Interviewer: The target is pyrimidine dimer DNA glycosylase, with this sequence: MQIFRVHPEHEISARYLDNRRLSKQVLELYQIIRVCLAEMKLIEGNTRYLHHPIVKHVYHEGQPYIMDTFKMLEAMDKEHRRRGGKRSQNFRKDLKILENQIVQYETKFNSSPLPPIYVYGDDKLYGEEVYEAYKRLLELKWKNDTIAPRCNIIQYKRIK

The starting binder is: SDQELKEYVLRDVADWDEPDAPQVARHLFERLQMFSDKGLLTPDDARQFARFRRRYERIMREAQ

Designer: All the structures and binding outcomes here are computed predictions, with no measurements behind them.

Interviewer: What happens with Y8A in the binder's first helix and E30D in its second?

Designer: The variant ranks lower than its parent, the starting design, which stays. Y8 rests against target N19 and R20, while E30 hydrogen-bonds to target S88 and N90. The variant has no reliable placement, so I can only infer that losing the ring, shortening the acid's reach, or both, costs something.

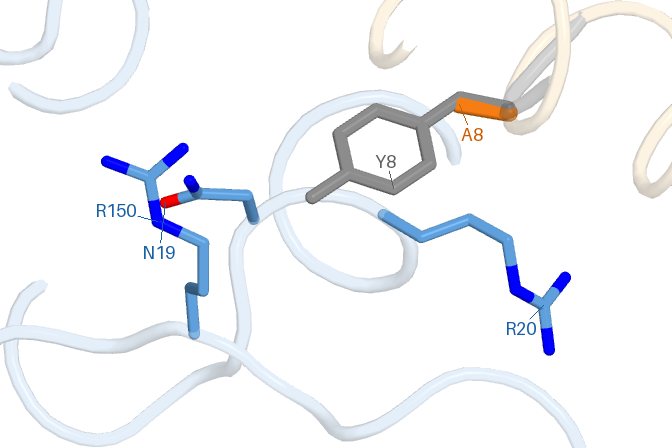
Y8A is overlaid on the parent's pose near target N19, R20 and R150, with the old side chain gray, the new one orange and target residues blue. In every panel, a dashed line is a polar contact in that particular model; some don't hold up in repeat predictions, and the text doesn't count them.

Interviewer: How about V24S and H27I, both in helix 2?

Designer: That pair is less likely to bind, by the model. In the parent, V24 lies against target L27 and Q31, and H27 meets target L27, R87 and F91, hydrogen-bonding to R87. The new arrangement is uncertain, but serine offers less nonpolar surface, and isoleucine's side chain cannot form that hydrogen bond.

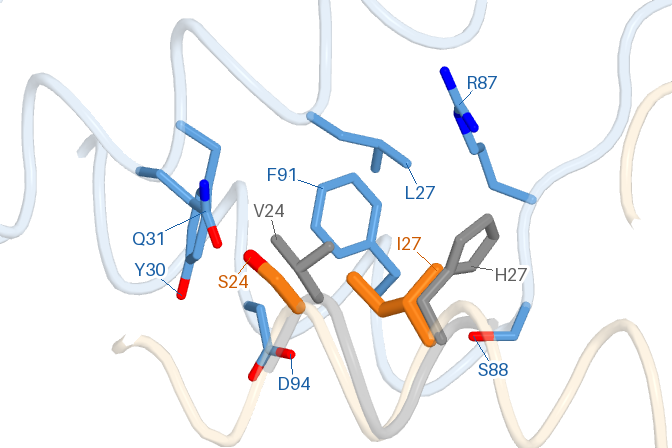
H27I and V24S are laid onto the parent's pose beside target L27, Q31, R87 and F91.

Interviewer: And D15E in helix 1, with E18V in the following loop?

Designer: It ranks lower. D15 forms a salt bridge with target R20, and E18 leans on target Y49. One mutation lengthens an acid and the other swaps an acid for a small branched hydrophobe. Without a dependable structure, the cause stays open.

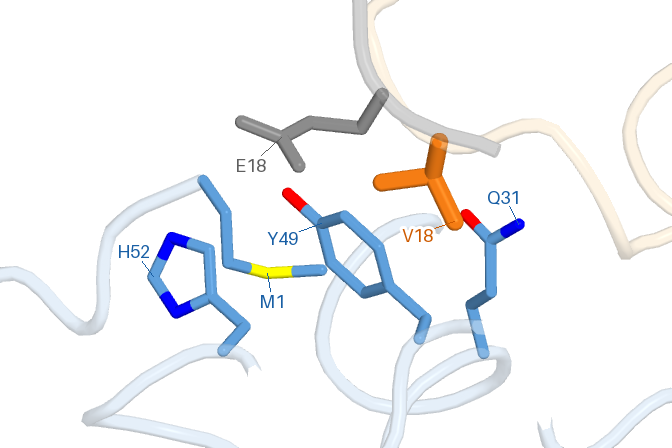
E18V is shown with target M1, Q31, Y49 and H52.

Interviewer: What do V24I and R26Q do in helix 2?

Designer: They make binding less likely, by the model, and leave no convincing pose. Neutral glutamine cannot keep R26's salt bridge to target D94. Isoleucine might also crowd the spot where V24 fits against target L27 and Q31.

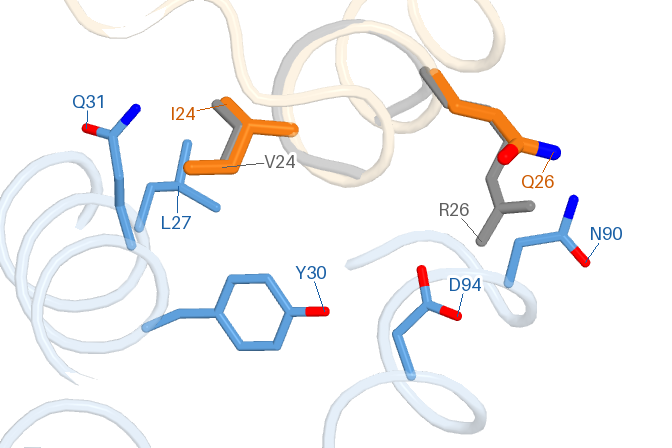
V24I and R26Q appear with target L27, Q31, N90 and D94.

Interviewer: Next is R11A in helix 1, with D20L in the loop.

Designer: This ranks far higher and becomes the parent. R11 touches target I147 and hydrogen-bonds to target T146, but holds its positive charge close to target R20. Alanine still touches that arginine, plausibly without the repulsion. Binder position 20 only grazes target Q31 before and after, though the backbone of neighbouring P19 gains a hydrogen bond to it. Either mutation could contribute.

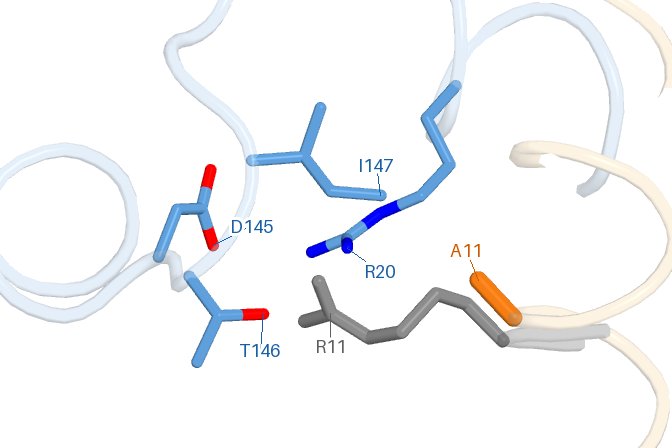
R11A is shown beside target R20, T146 and I147.

Interviewer: On that parent, how do D12Q in helix 1 and E18K in the loop fare?

Designer: They rank lower. Q12 keeps the contact with target K24 and adds a hydrogen bond to target S23. K18 stays on target Y49 but loses E18's packing and hydrogen bond with target M1. That loss may outweigh the benefit of removing an acid near target E28.

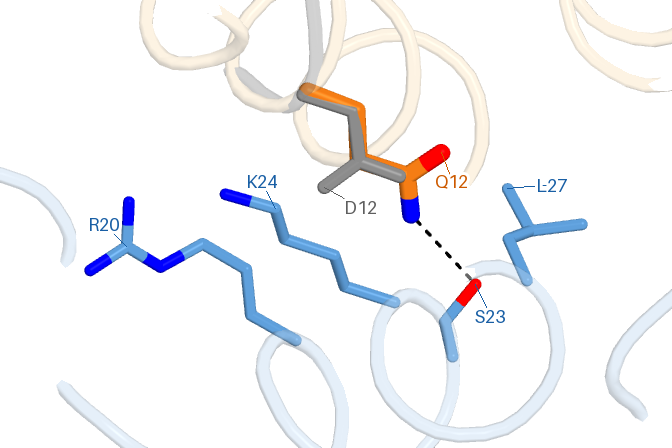
D12Q is drawn among target R20, S23, K24 and L27.

Interviewer: What if V24S is paired with H27T?

Designer: The design is far less likely to bind, by the model, and cannot be placed reliably. In this parent, V24 nestles against target L27, Y30 and Q31, while H27 combines packing with hydrogen bonds to target R87 and S88. Two small polar side chains probably leave that surface poorly covered.

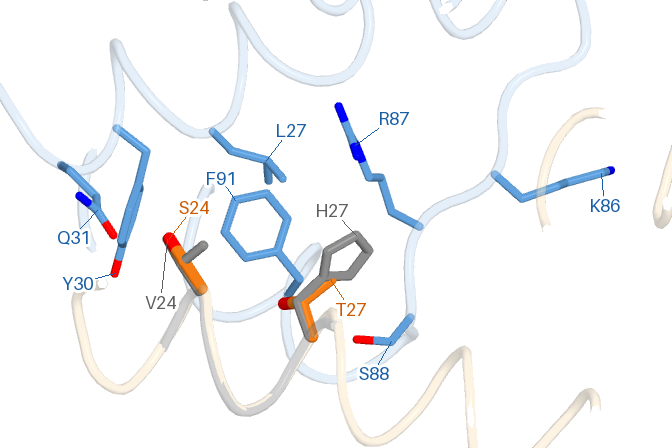
H27T and V24S are superimposed on the parent's pose near target L27, Y30, R87 and S88.

Interviewer: What about W16Y in the loop and Q23K in helix 2?

Designer: That ranks far lower, with no trustworthy pose. W16 spans target K24, L27 and E28, which a smaller ring may not manage. Q23 hydrogen-bonds to target R34, so lysine would bring a positive charge toward an arginine.

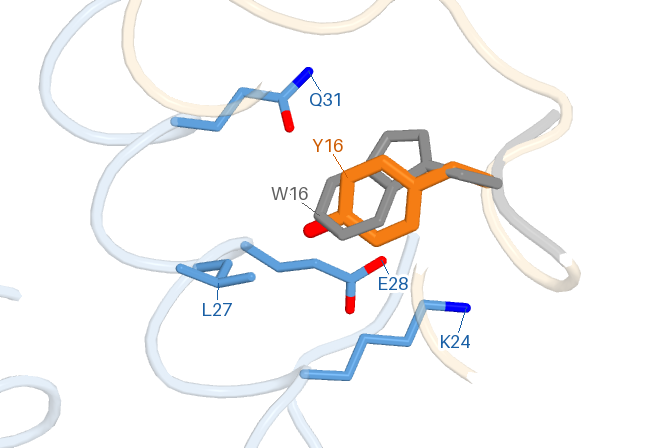
W16Y is shown against target K24, L27, E28 and Q31.

Interviewer: And D12I in helix 1, with R31D in helix 2?

Designer: Binding is far less likely, by the model. D12 lies against target K24, and R31 against target K86. An acid near that second lysine might look attractive, but aspartate lacks arginine's reach. With the placement unresolved, the contacts cannot say which mutation is responsible.

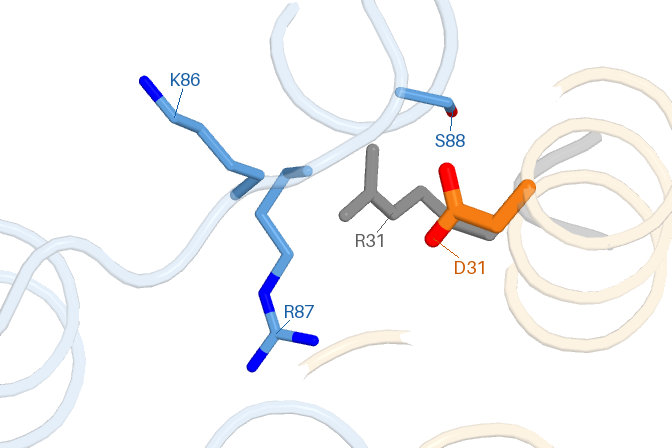
R31D is overlaid on the parent's pose by target K86, R87 and S88.

Interviewer: How does helix 2 take Q23I and H27Q?

Designer: The variant ranks far lower, and the binder shifts. I23 settles against target L27, Y30 and Q31 but gives up the hydrogen bond to target R34. Q27 retains only target L27, losing R87, S88 and F91. Helix 1 gains some contacts, apparently too little to replace that network.

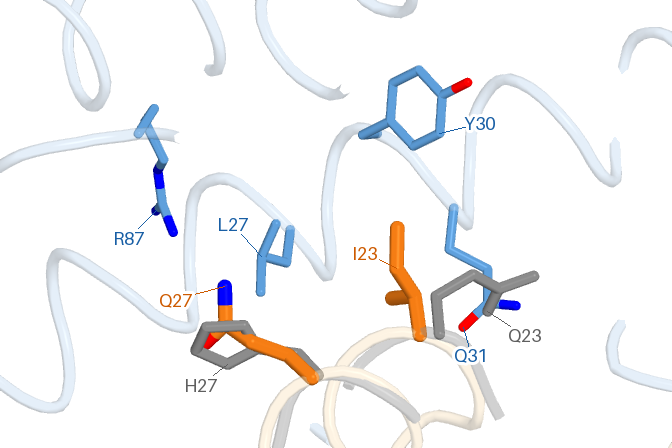
Q23I and H27Q appear near target L27, Y30, Q31 and R87, with the old binder laid onto the new pose.

Interviewer: What comes of Y8E with D12I, both in helix 1?

Designer: This one is more likely to bind, by the model, and both mutations carry forward. E8 loses tyrosine's contact with target N19 but stays against target R20, where a negative charge plausibly suits. I12 covers target S23 as well as K24. Elsewhere, binder E7 gains a salt bridge to target R150, and binder L28 meets target L27. Since D12I is acceptable here, suspicion in its earlier pairing falls more on R31D.

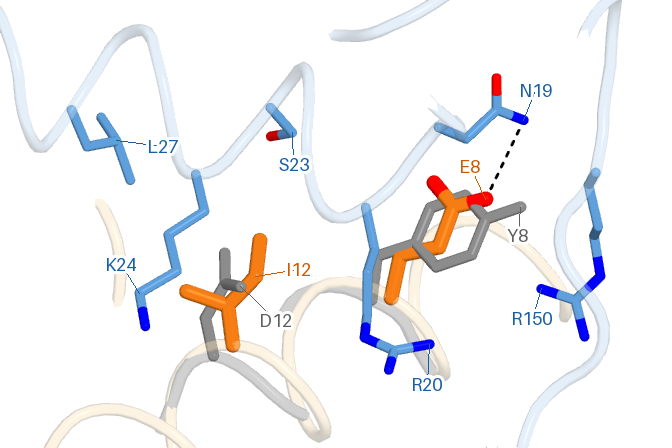
Y8E and D12I are drawn with target N19, R20, S23, K24 and R150.

Interviewer: From there, what about W16P in the loop and Q23D in helix 2?

Designer: They rank far lower. Proline loses all of tryptophan's packing on target K24, L27, E28 and Q31, and the binder's loop also lets go of target M1. D23 makes a salt bridge with target R34 but sits near the like charge of target D94. Lost packing and repulsion may both count.

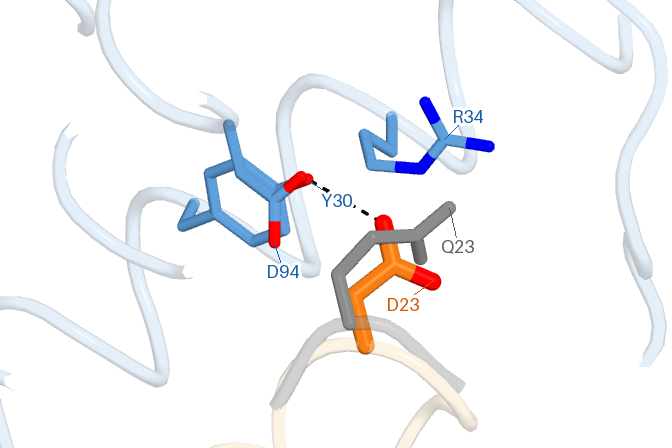
Q23D is shown with target Y30, R34 and D94.

Interviewer: The next step is E4W in helix 1 and R26T in helix 2.

Designer: It ranks about level, so the parent stays. W4 trades the salt bridge to target R150 for broad contact with target N19, R83, G84, G85 and R150. T26 no longer reaches target N90 or D94. A gain may offset a loss, or neither may matter much.

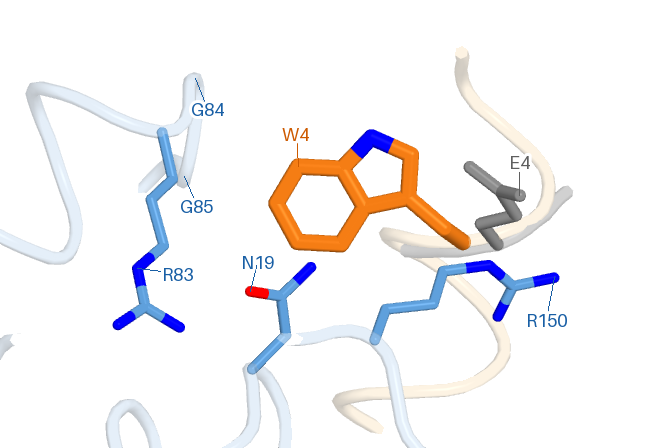
E4W is drawn beside target N19, R83, G84, G85 and R150.

Interviewer: And E4I with R31S, in the same two helices?

Designer: The design is about as likely to bind, by the model, and is not kept. I4 touches target R150 without a salt bridge. S31 leaves target K86, which binder D2 and L5 pick up. Neither original side chain seems essential.

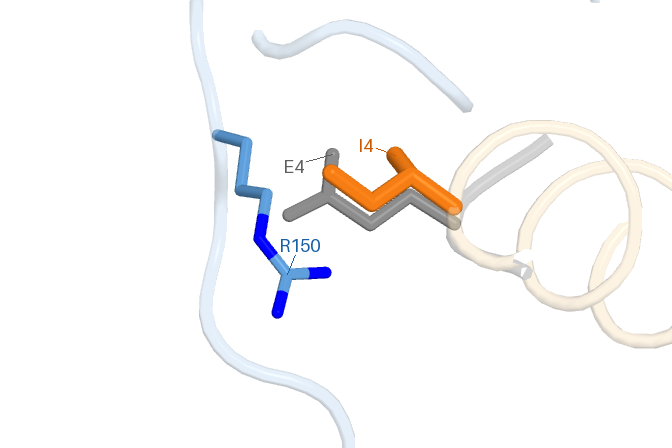
E4I is shown next to target R150.

Interviewer: What follows from E8H in helix 1 and L28P in helix 2?

Designer: A far lower rank, and no reliable pose. Histidine removes the negative charge beside target R20. Proline replaces a leucine that touches target L27 and, having no backbone amide hydrogen, may disrupt the helix itself.

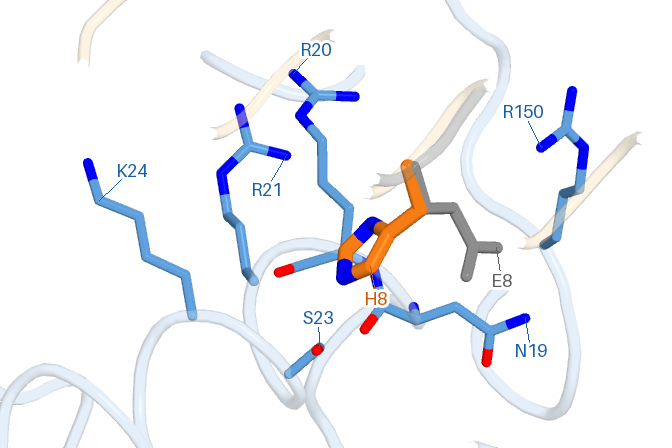
E8H is laid onto the parent's pose near target N19, R20 and R150.

Interviewer: How about A21L in the loop and A63N in helix 3?

Designer: The ranking is essentially unchanged, and the parent stays. L21 keeps the backbone hydrogen bond and packing with target Q31 and extends to target R34, to no evident benefit. Binder position 63 has no lasting contact with the target either way.

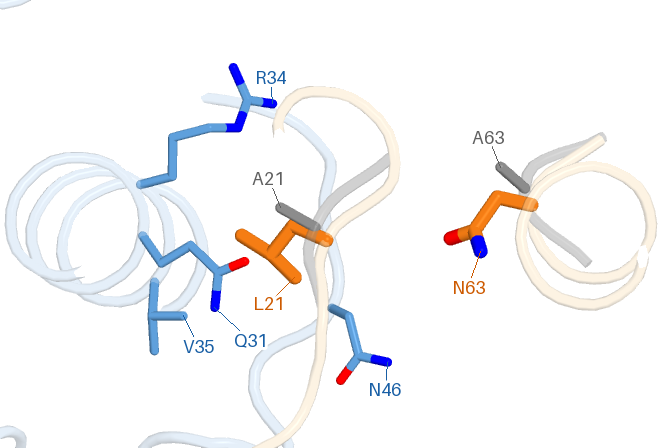
A21L and A63N are shown, with target Q31, R34, V35 and N46.

Interviewer: What if Q23D and R31D come together in helix 2?

Designer: They are far less likely to bind, by the model. D23 again forms a salt bridge with target R34, while D31 loses target K86 and merely brushes target S88. Binder H27 also slips off target L27. The new charge pair apparently does not compensate, though the two mutations' effects cannot be separated.

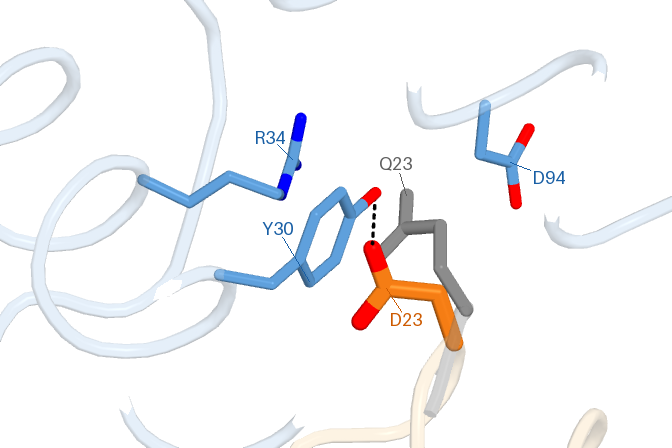
Q23D appears beside target Y30, R34 and D94.

Interviewer: And L20I in the loop, with R31M in helix 2?

Designer: That ranks alongside the parent and is not carried forward. Binder position 20 still only skims target Q31. M31 lies along target K86, R87 and S88, suggesting that this position needs no positive charge.

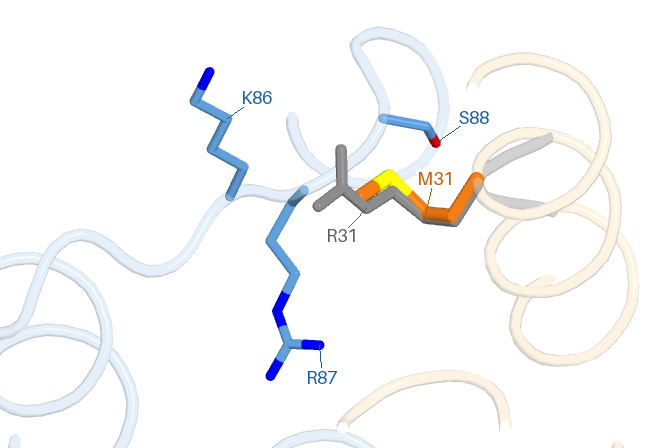
R31M is drawn with target K86, R87 and S88.

Interviewer: What do H27R and R31I do in helix 2?

Designer: The pair ranks far lower. R27 keeps target F91 and reaches target D94 for a salt bridge, but abandons target L27 and the hydrogen bonds to target R87 and S88. I31 loses target K86. Since the serine variant tolerates losing that contact, H27R is the likelier cause.

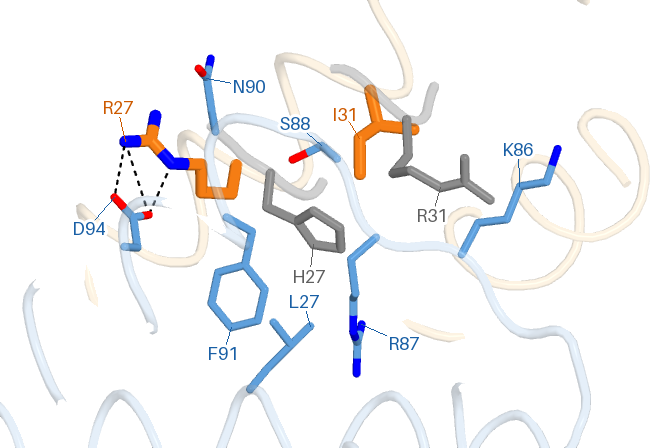
H27R and R31I are shown among target L27, K86, R87, S88, F91 and D94.

Interviewer: Which design ranks highest overall?

Designer: The one carrying Y8E, R11A, D12I and D20L. It has a confidently predicted interface and is far more likely to bind than the start, by the model. Its sequence is: SDQELKEEVLAIVADWDEPLAPQVARHLFERLQMFSDKGLLTPDDARQFARFRRRYERIMREAQ

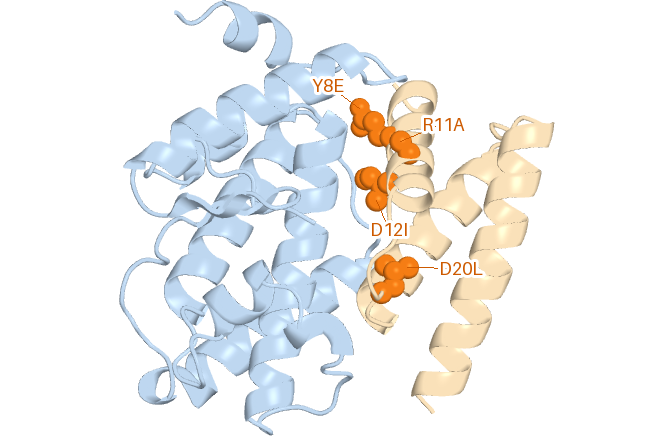
The whole complex shows the target in pale blue and the binder in pale orange, with side chains that differ from the start as orange spheres.

Interviewer: So what does this target want from a binder?

Designer: The mutations all come in pairs, so single-position preferences are inferences. The predictions favor binder W16, V24, H27 and L28 gathered around target L27: a large aromatic, a compact hydrophobe, a ring that also hydrogen-bonds to target R87 and S88, and a helix-friendly leucine. They also favor neutral Q23 between target R34 and D94, and retain E30's hydrogen bonds to target S88 and N90.

Along helix 1, facing target R20 and K24, they favor an acid at binder position 8, a small neutral residue at 11 and isoleucine at 12. Binder positions 4, 20, 21, 26 and 31 allow some variety. The changes to avoid, going by the predictions, are replacing W16, V24 or H27, charging position 23, and putting proline at 28 or aspartate at 31, even when the variant gains a salt bridge.